Refining a Helical Minibinder Against the RuvC Endonuclease

The target is the crossover junction endodeoxyribonuclease RuvC from Candidate Phyla bacteria, an enzyme that cuts the four-way DNA junctions formed during recombination. The sequence used may be one domain of it.

Target sequence: MEKIFLGIDPGLATIGFGVIKSDGDKHIFVDCGVIKTPAGLSLEERLHSIKEDCDDLVRTIQPDAAGVEELFFAKNVTNAIKVAHARGVLLESIFAHNIPLFEMTPLQIKNNICGYGQADKIQMQEMIKRLLNLSGIPRSDDAADALGIAICTARLFHTKQTGIKNEN

The site combines a greasy patch, formed by the target's Leu71, Phe73, Val77, Ala80 and Ile81, with a more polar stretch that includes Thr105, Lys110 and the loop from Gly115 to Ala119. The binder is an 86-residue helical minibinder.

Starting design: QMSLEELMDELIEIYYKFVDGKGTEDDRERLKELLEEVKEYAKDYPEIIEAMEALENAGYKNKEQKEEFIERFNEFLTLLIDRLAQ

A model of the two together, with the target as the first chain:
Amino acid sequence: MEKIFLGIDPGLATIGFGVIKSDGDKHIFVDCGVIKTPAGLSLEERLHSIKEDCDDLVRTIQPDAAGVEELFFAKNVTNAIKVAHARGVLLESIFAHNIPLFEMTPLQIKNNICGYGQADKIQMQEMIKRLLNLSGIPRSDDAADALGIAICTARLFHTKQTGIKNEN
Amino acid sequence: QMSLEELMDELIEIYYKFVDGKGTEDDRERLKELLEEVKEYAKDYPEIIEAMEALENAGYKNKEQKEEFIERFNEFLTLLIDRLAQ
Repeated sequence: MEKIFLGIDPGLATIGFGVIKSDGDKHIFVDCGVIKTPAGLSLEERLHSIKEDCDDLVRTIQPDAAGVEELFFAKNVTNAIKVAHARGVLLESIFAHNIPLFEMTPLQIKNNICGYGQADKIQMQEMIKRLLNLSGIPRSDDAADALGIAICTARLFHTKQTGIKNEN
Repeated sequence: QMSLEELMDELIEIYYKFVDGKGTEDDRERLKELLEEVKEYAKDYPEIIEAMEALENAGYKNKEQKEEFIERFNEFLTLLIDRLAQ
């Protein structure tokens, strides 16, 4: 039975999301995009905006499970801390809607998608394109990354449901 | 001597080079230099020191060693950021 999976690529100014249908083996693209917060907002205003947008997204999509990258380090430590705050809001929003949540590291995502943990961006994007049978790679790197997270989530969800652990 | 913010910014940059498969031996040597400077900031946090030692001792010759190196690096950065955010 095909189920709906949501992938989230955390950020503060820009958060990627990807939505697929999947039975664990076949993955069908549904949607992708970004959540943006306006420039000039305070941290608390940005976090509130993120919460509202994530709630709206989850209500609209009604995913059977969601995946969020476990840790996301921005280009500098100040932004990394802010992204960690935003990530907490995203996790809370997803949890509050009773959606099973999967967290994964960059290494785990790359191993799942490409078969090794040091796949570069081009290799990751080409594999995501192939797995979803896309005509082209999404323009937003954040949205493309989120689709990869959604595929990993679908595979982990299926493995957990069958009791068979996926090797990586 | 670098500030903690400068150290963290460069550590994060190097981390992503390795995650993307673009890290070099020069980057590994630079990492060792940065870790020595981090010790002053981390001296009261044994878990960070322990993670730093695990990272310094990780090999980088085959697929398994490279993935372990990245995993140790991720664990180290997580601990460091968690402590600095408190």

It meets the target mainly through helix 1 (contacts from Glu5 to Asp20) and helix 4 (from Lys63 onward). Every structure and every ranking described here is a model's prediction, not a laboratory measurement, and whether any of these designs really binds is unknown.

The first trial changed three contact residues: tyrosine 16 to valine, isoleucine 70 to valine and isoleucine 81 to threonine. Tyr16, on helix 1, packed against the target's Phe73 and hydrogen-bonded to its backbone. On helix 4, Ile70 lay against the target's Gln118 and Ile81 against Phe73. The predicted effect of the triple mutation on binding, judged against the starting design, was a reduction, so the start remained the best design so far. The model could not place the variant confidently, leaving no new contacts to read. One likely factor is that valine 16 cannot make the tyrosine side chain's hydrogen bond.

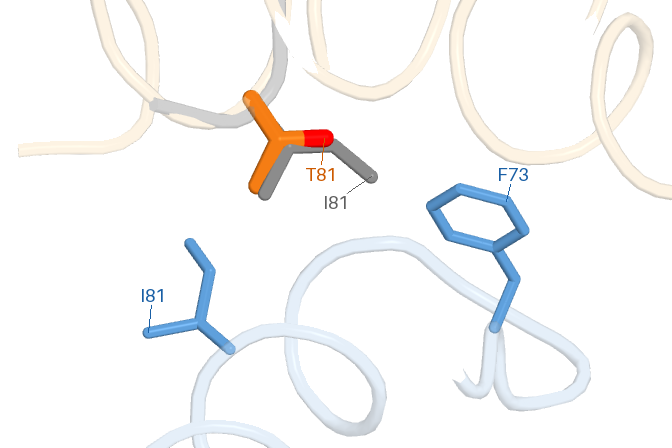
Binder mutation isoleucine 81 to threonine beside the target's Phe73 and Ile81, with the old side chain gray, the new one orange and the target blue. Throughout, dashed lines are the polar contacts of just the one model drawn; a bond that most other predictions lack is treated as absent in the text.

The second trial, again from the start, paired lysine 66 to leucine with isoleucine 81 to tyrosine, both on helix 4. Lys66 only grazed the target's Gln118, while Ile81 packed on Phe73. According to the structural model, the pair decreased binding to the target, and the best design did not change. No reliable pose emerged. Tyrosine is larger and more polar than isoleucine, which may suit this greasy spot poorly.

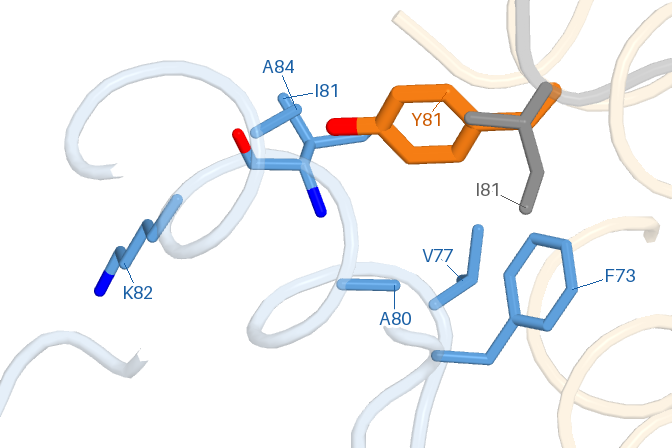
Binder mutation isoleucine 81 to tyrosine, with the target's Phe73, Val77, Ala80, Ile81, Lys82 and Ala84.

The third trial made one mutation, valine 19 to leucine, on helix 1. Val19 packed on the target's Lys110 and hydrogen-bonded to it through its own backbone. By the model's reckoning, the leucine variant was a stronger binder than the starting design, and it became the best design so far. Leu19 kept the backbone hydrogen bond and now packed on the target's Pro106 and Leu107, while the binder's Glu71 gained contact with Thr105. The larger hydrophobic side chain probably covered more of the greasy surface.

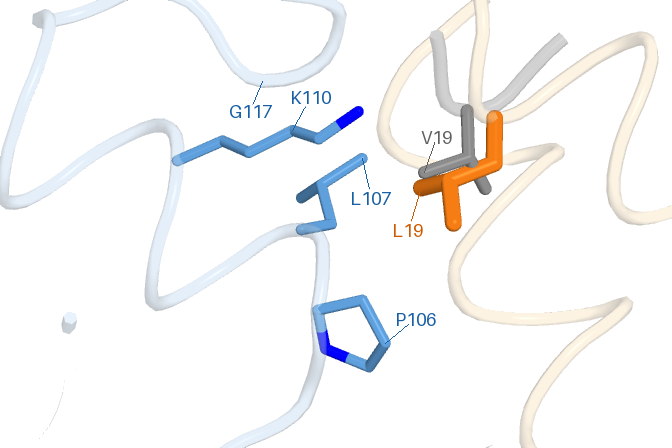
Binder mutation valine 19 to leucine, with the target's Pro106, Leu107, Lys110 and Gly117.

The fourth trial combined glutamate 5 to asparagine with asparagine 74 to aspartate. Glu5 packed on the target's Val77 and hydrogen-bonded to Thr78; Asn74, on helix 4, lightly touched Glu70, Thr105 and Pro106. With both mutations in place, the binder was predicted to bind the target far less readily, and the leucine 19 design was retained. The pose was too uncertain to interpret, but aspartate 74 would bring a negative charge near the target's acidic Glu70, a plausible source of repulsion.

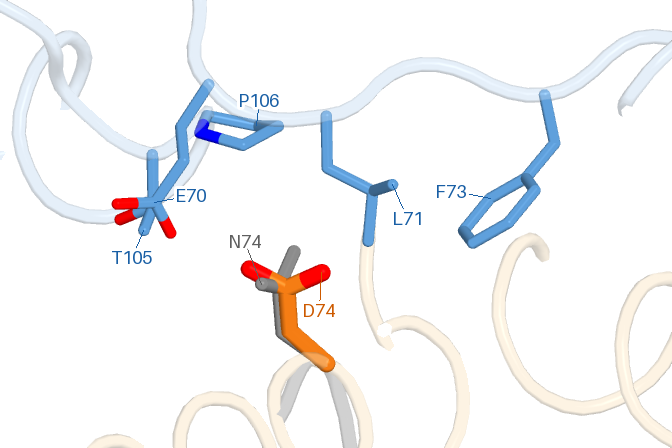
Binder mutation asparagine 74 to aspartate, with the target's Glu70, Leu71, Phe73, Thr105 and Pro106.

The fifth trial changed tyrosine 15 to alanine, glutamate 71 to lysine and leucine 77 to asparagine. Tyr15 and Leu77 both packed on the target's Phe73; Glu71 hydrogen-bonded to Thr105 and packed on Thr105 and Leu107. Against the target, the triple variant was predicted to perform far worse than the best design so far, which stayed in place. Again there was no trustworthy pose. Alanine and asparagine offer Phe73 less hydrophobic surface, which may account for part of the loss.

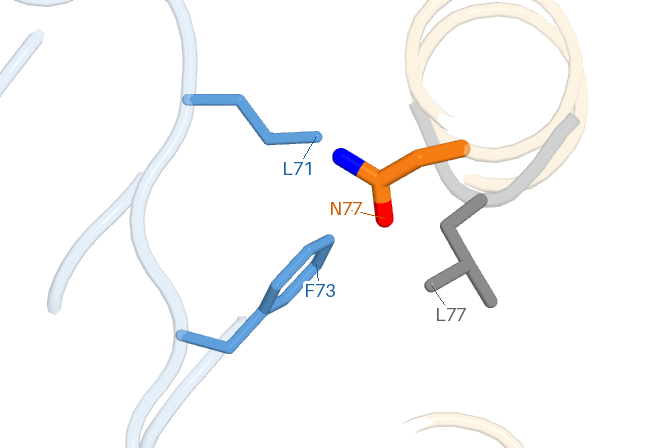
Binder mutation leucine 77 to asparagine, with the target's Leu71 and Phe73.

The sixth trial joined tyrosine 16 to isoleucine with isoleucine 81 to phenylalanine. Tyr16 still packed on the target's Phe73 and hydrogen-bonded to its backbone, and Ile81 still packed on Phe73. Versus the best design so far, the double variant was predicted to bind far worse, and it was dropped. Its pose was not dependable. Isoleucine, like valine, has no polar group with which to replace the tyrosine's hydrogen bond.

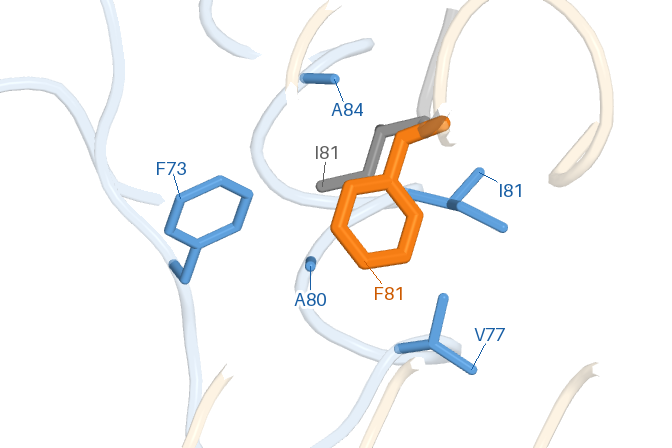
Binder mutation isoleucine 81 to phenylalanine, with the target's Phe73, Val77, Ala80, Ile81 and Ala84.

The seventh trial paired methionine 8 to isoleucine with lysine 66 to arginine. Met8, on helix 1, packed on the target's Val77; Lys66 only brushed Gln118. The predicted effect of the pair on binding, judged against the best design so far, was an improvement, and both mutations were carried forward. Ile8 kept its contact with Val77, and Arg66 hydrogen-bonded to Gln118. Elsewhere, the binder's Ile12 reached Asn76 and its Ile81 reached Val77. The new hydrogen bond may have helped, though the two mutations were not separated.

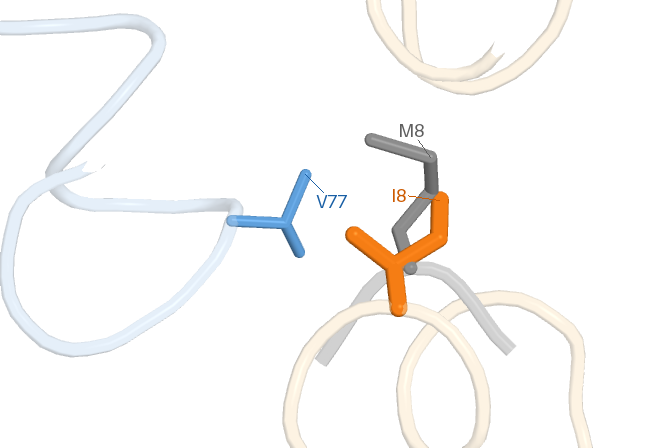
Binder mutation methionine 8 to isoleucine, with the target's Val77.

The eighth trial combined leucine 31 to alanine, on helix 2, with glutamate 75 to lysine, on helix 4. Neither old residue had a steady contact with the target. According to the structural model, the pair increased binding to the target, and the variant became the best design so far. The new residues made no steady contact either. The binder's Ile81 now packed on the target's Ala80 and Ile81, and its Leu84 on Ile81, but Ile12 and Leu77 lost Phe73, and Thr78 lost Leu71. These mixed shifts do not explain the gain.

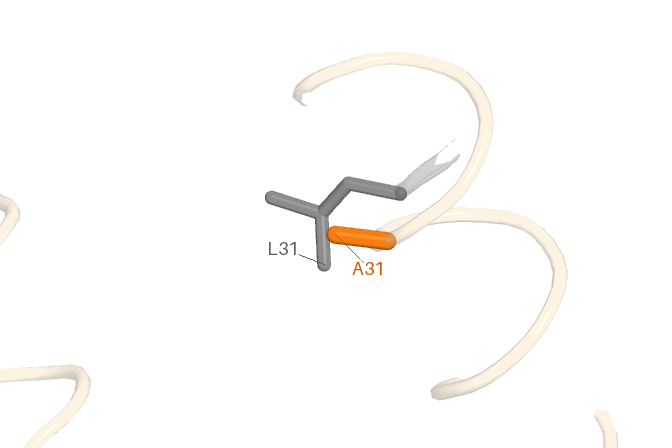
Binder mutation leucine 31 to alanine, with no target residue close enough to be drawn.

The ninth trial changed aspartate 20 to serine and isoleucine 81 to valine. Asp20, on helix 1, formed a salt bridge with the target's Lys110; Ile81 packed on Phe72, Ala80 and Ile81. By the model's reckoning, the double variant was a weaker binder than the best design so far, which was kept. Ser20 barely met Lys110 and Gln118. Val81 packed on Phe73 alone, and the binder's Leu84 lost Ile81, although Ile12 and Leu77 regained Phe73. Serine carries no charge, so losing the salt bridge is a likely contributor.

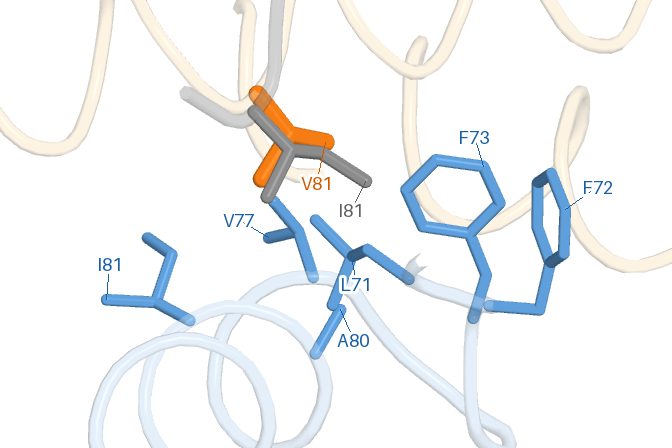
Binder mutation isoleucine 81 to valine, with the target's Leu71, Phe72, Phe73, Val77, Ala80 and Ile81.

The tenth trial made three mutations: leucine 19 to histidine, isoleucine 70 to threonine and alanine 85 to glycine. Leu19 packed on the target's Pro106, Leu107 and Lys110, with its backbone hydrogen bond to Lys110; Ile70 packed on Leu107 and Gln118; Ala85 just touched Ile81 and His85. With these changes, the binder was predicted to bind the target far less readily, and the best design stood. No confident pose was available. Histidine and threonine are more polar than the residues they replaced, a probable drawback beside Leu107.

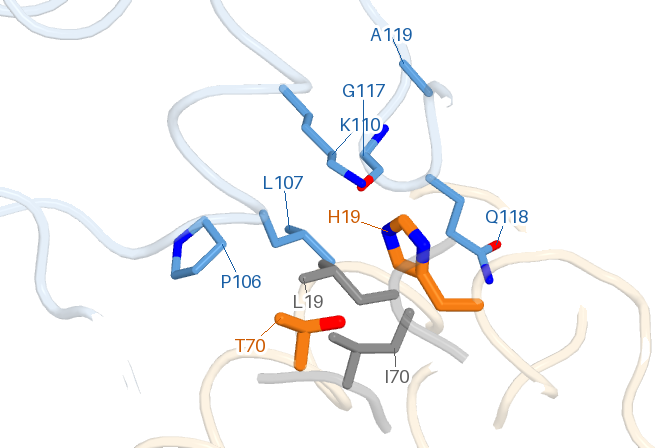
Binder mutations leucine 19 to histidine and isoleucine 70 to threonine, with the target's Pro106, Leu107, Lys110, Gly117, Gln118 and Ala119.

The eleventh trial joined glutamate 67 to isoleucine with asparagine 74 to leucine, both on helix 4. Glu67 packed on the target's Leu107 and hydrogen-bonded to Asn111 and to the backbone of Gly117; Asn74 made only light contacts around Glu70, Phe72, Thr105 and Pro106. Against the target, the double variant was predicted to perform far worse than the best design so far, and it was set aside. Leu74 did pack on Phe72 and Thr105, but Ile67 kept only Leu107, and the binder's Leu84 lost Ile81. Isoleucine cannot make the glutamate's hydrogen bonds, which probably outweighed the added packing.

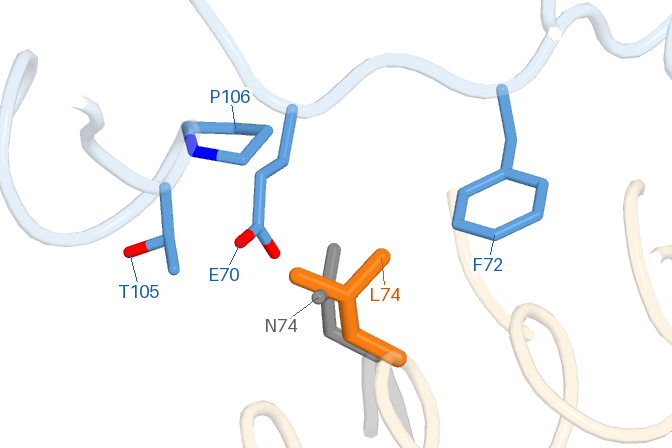
Binder mutation asparagine 74 to leucine, with the target's Glu70, Phe72, Thr105 and Pro106.

The twelfth trial tested phenylalanine 18 to leucine alone. Phe18, on helix 1, hydrogen-bonded to the target's Gln118 through its backbone. Versus the best design so far, the leucine variant was predicted to bind far worse, and it was not kept. The pose was unreliable. Leucine has a backbone able to make the same kind of bond, so the listed contact does not explain so large a loss.

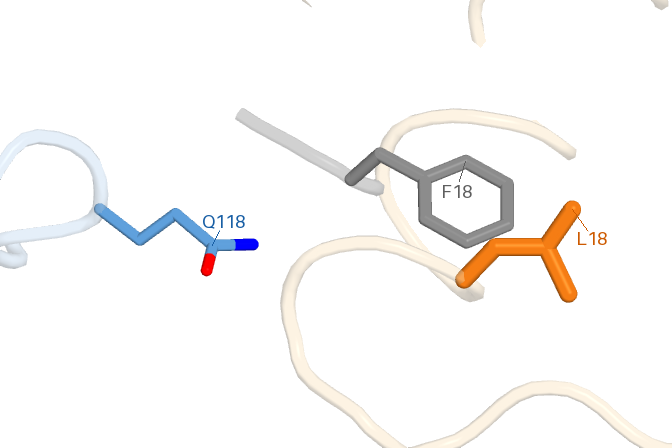
Binder mutation phenylalanine 18 to leucine, with the target's Gln118.

The thirteenth trial changed glutamate 5 to leucine and glutamate 71 to tryptophan. Glu5 packed on the target's Val77 and hydrogen-bonded to Thr78; Glu71 hydrogen-bonded to Thr105 and packed on Thr105 and Leu107. The predicted effect of the pair on binding, judged against the best design so far, was a reduction, so neither mutation was adopted. Leu5 kept Val77, but Trp71 only skimmed Leu107 and Asn168, and the binder's Leu19 lost Leu107. New packing by Ile12 on Phe73 and Val77, and by Asn74 on Phe73, did not compensate. Both replacements gave up a glutamate's hydrogen bond, a reasonable explanation for the drop.

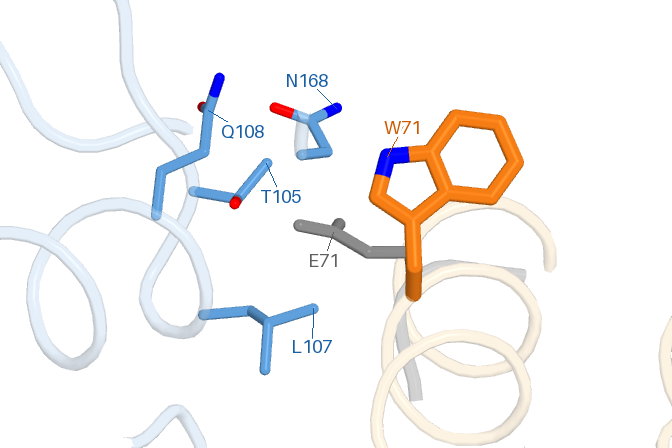
Binder mutation glutamate 71 to tryptophan, with the target's Thr105, Leu107, Gln108 and Asn168.

The fourteenth trial combined isoleucine 12 to methionine, tyrosine 16 to asparagine and asparagine 74 to histidine. Ile12 packed on the target's Asn76, Tyr16 hydrogen-bonded to the backbone of Phe72, and Asn74 made only light contacts. According to the structural model, the three together increased binding to the target, and all were carried forward. Met12 packed on Phe73, Asn76 and Val77. Asn16 hydrogen-bonded to the backbone of Phe73, and His74 packed on Glu70, Phe73 and Thr105 while hydrogen-bonding to the backbone of Leu71. The binder's Leu77 and Ile81 also gained Phe73, though Glu5 lost its bond to Thr78. The added packing and polar contacts probably helped jointly; no single mutation can be credited.

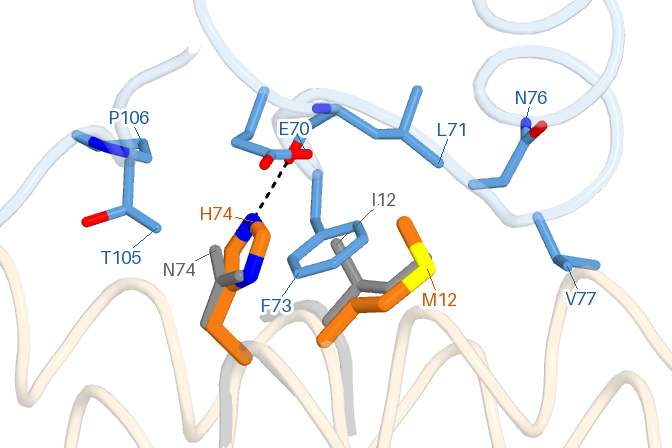
Binder mutations isoleucine 12 to methionine and asparagine 74 to histidine, with the target's Glu70, Leu71, Phe73, Asn76, Val77, Thr105 and Pro106.

The fifteenth trial returned methionine 12 to isoleucine and changed glycine 21, in a loop, to threonine. Met12 packed on the target's Phe73, Asn76 and Val77; Gly21 barely reached Gln118. By the model's reckoning, the double variant was a weaker binder than the best design so far, which was retained. Ile12 kept all three contacts and Thr21 gained packing on Tyr116 and Gln118. The binder's Ile81 and Leu84 lost Val77, while Ile81 gained Ala80. These small changes give no clear reason for the result.

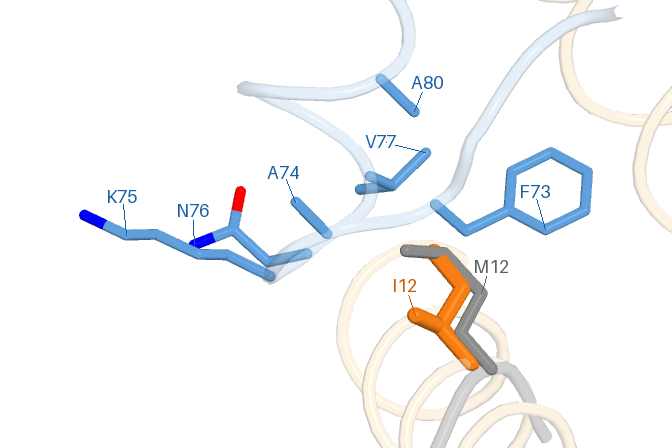
Binder mutation methionine 12 to isoleucine, with the target's Phe73, Ala74, Lys75, Asn76, Val77 and Ala80.

The sixteenth trial paired isoleucine 8 to tryptophan with isoleucine 81 to tyrosine. Ile8 packed on the target's Val77, and Ile81 on Phe73 and Val77. With both mutations in place, the binder was predicted to bind the target far less readily, so the best design was unchanged. Trp8 packed on Phe73 and Val77 and hydrogen-bonded to the backbone of Ala74; Tyr81 packed on Ala80, Ile81 and Ala84; and Arg66 contacted Gln118. However, the binder's Asp9 lost Asn76, and Met12 lost Asn76 and Val77. The two bulky rings may have disturbed these neighbors.

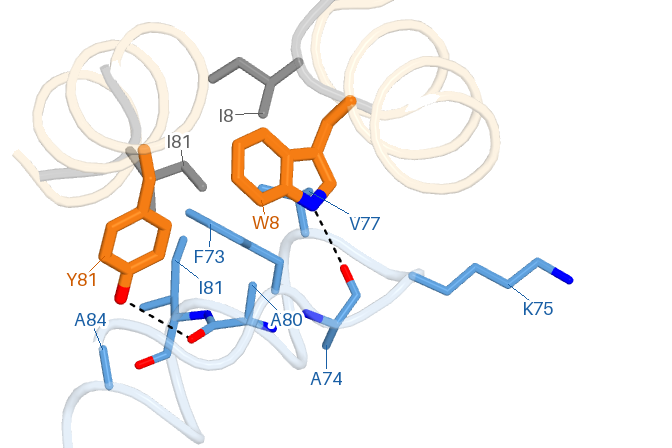
Binder mutations isoleucine 8 to tryptophan and isoleucine 81 to tyrosine, with the target's Phe73, Ala74, Lys75, Val77, Ala80, Ile81 and Ala84.

The overall best was therefore the design from the fourteenth trial, predicted to bind far better than the start. It carries isoleucine 8, methionine 12, asparagine 16, leucine 19, alanine 31, arginine 66, histidine 74 and lysine 75.

Final design: QMSLEELIDELMEIYNKFLDGKGTEDDRERAKELLEEVKEYAKDYPEIIEAMEALENAGYKNKEQREEFIERFHKFLTLLIDRLAQ

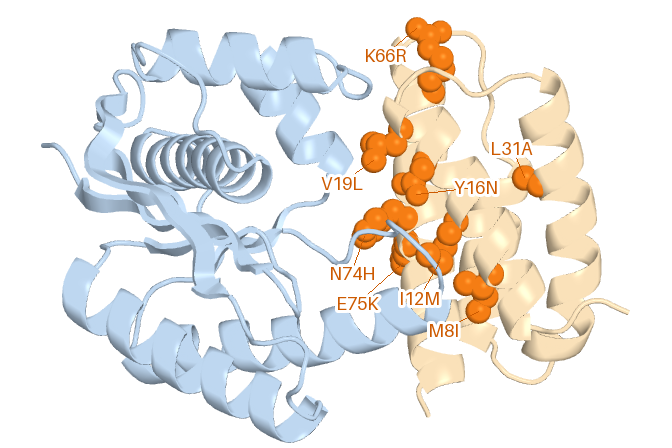
The whole final complex, with the target pale blue, the binder pale orange and the side chains that differ from the start shown as orange spheres.

Taken together, the predictions favor a binder that presents two helices with greasy side chains at the center and well-placed polar ones around them. Positions 8, 12, 77, 81 and 84 cover the target's Phe73, Val77 and Ile81. Medium-sized hydrophobic residues fit there, and at position 81 threonine, valine, tyrosine and phenylalanine all appeared in losing combinations. Position 19 favors leucine against Pro106 and Leu107, the clearest gain because it was tested alone. Phenylalanine 18 should stay, for reasons the contacts do not reveal.

Polar positions need groups that can make specific bonds. Position 16 seems to need a side chain that can reach the backbone near Phe73, as tyrosine and asparagine did but valine and isoleucine could not. Glutamates 67 and 71 and aspartate 20 are best kept for their hydrogen bonds and the salt bridge to Lys110, and histidine looks promising at position 74. What to avoid is extra negative charge near Glu70, large rings crowded into the greasy patch, and greasy replacements that give up hydrogen bonds. Most of these lessons come from mutations made together, so they remain tentative.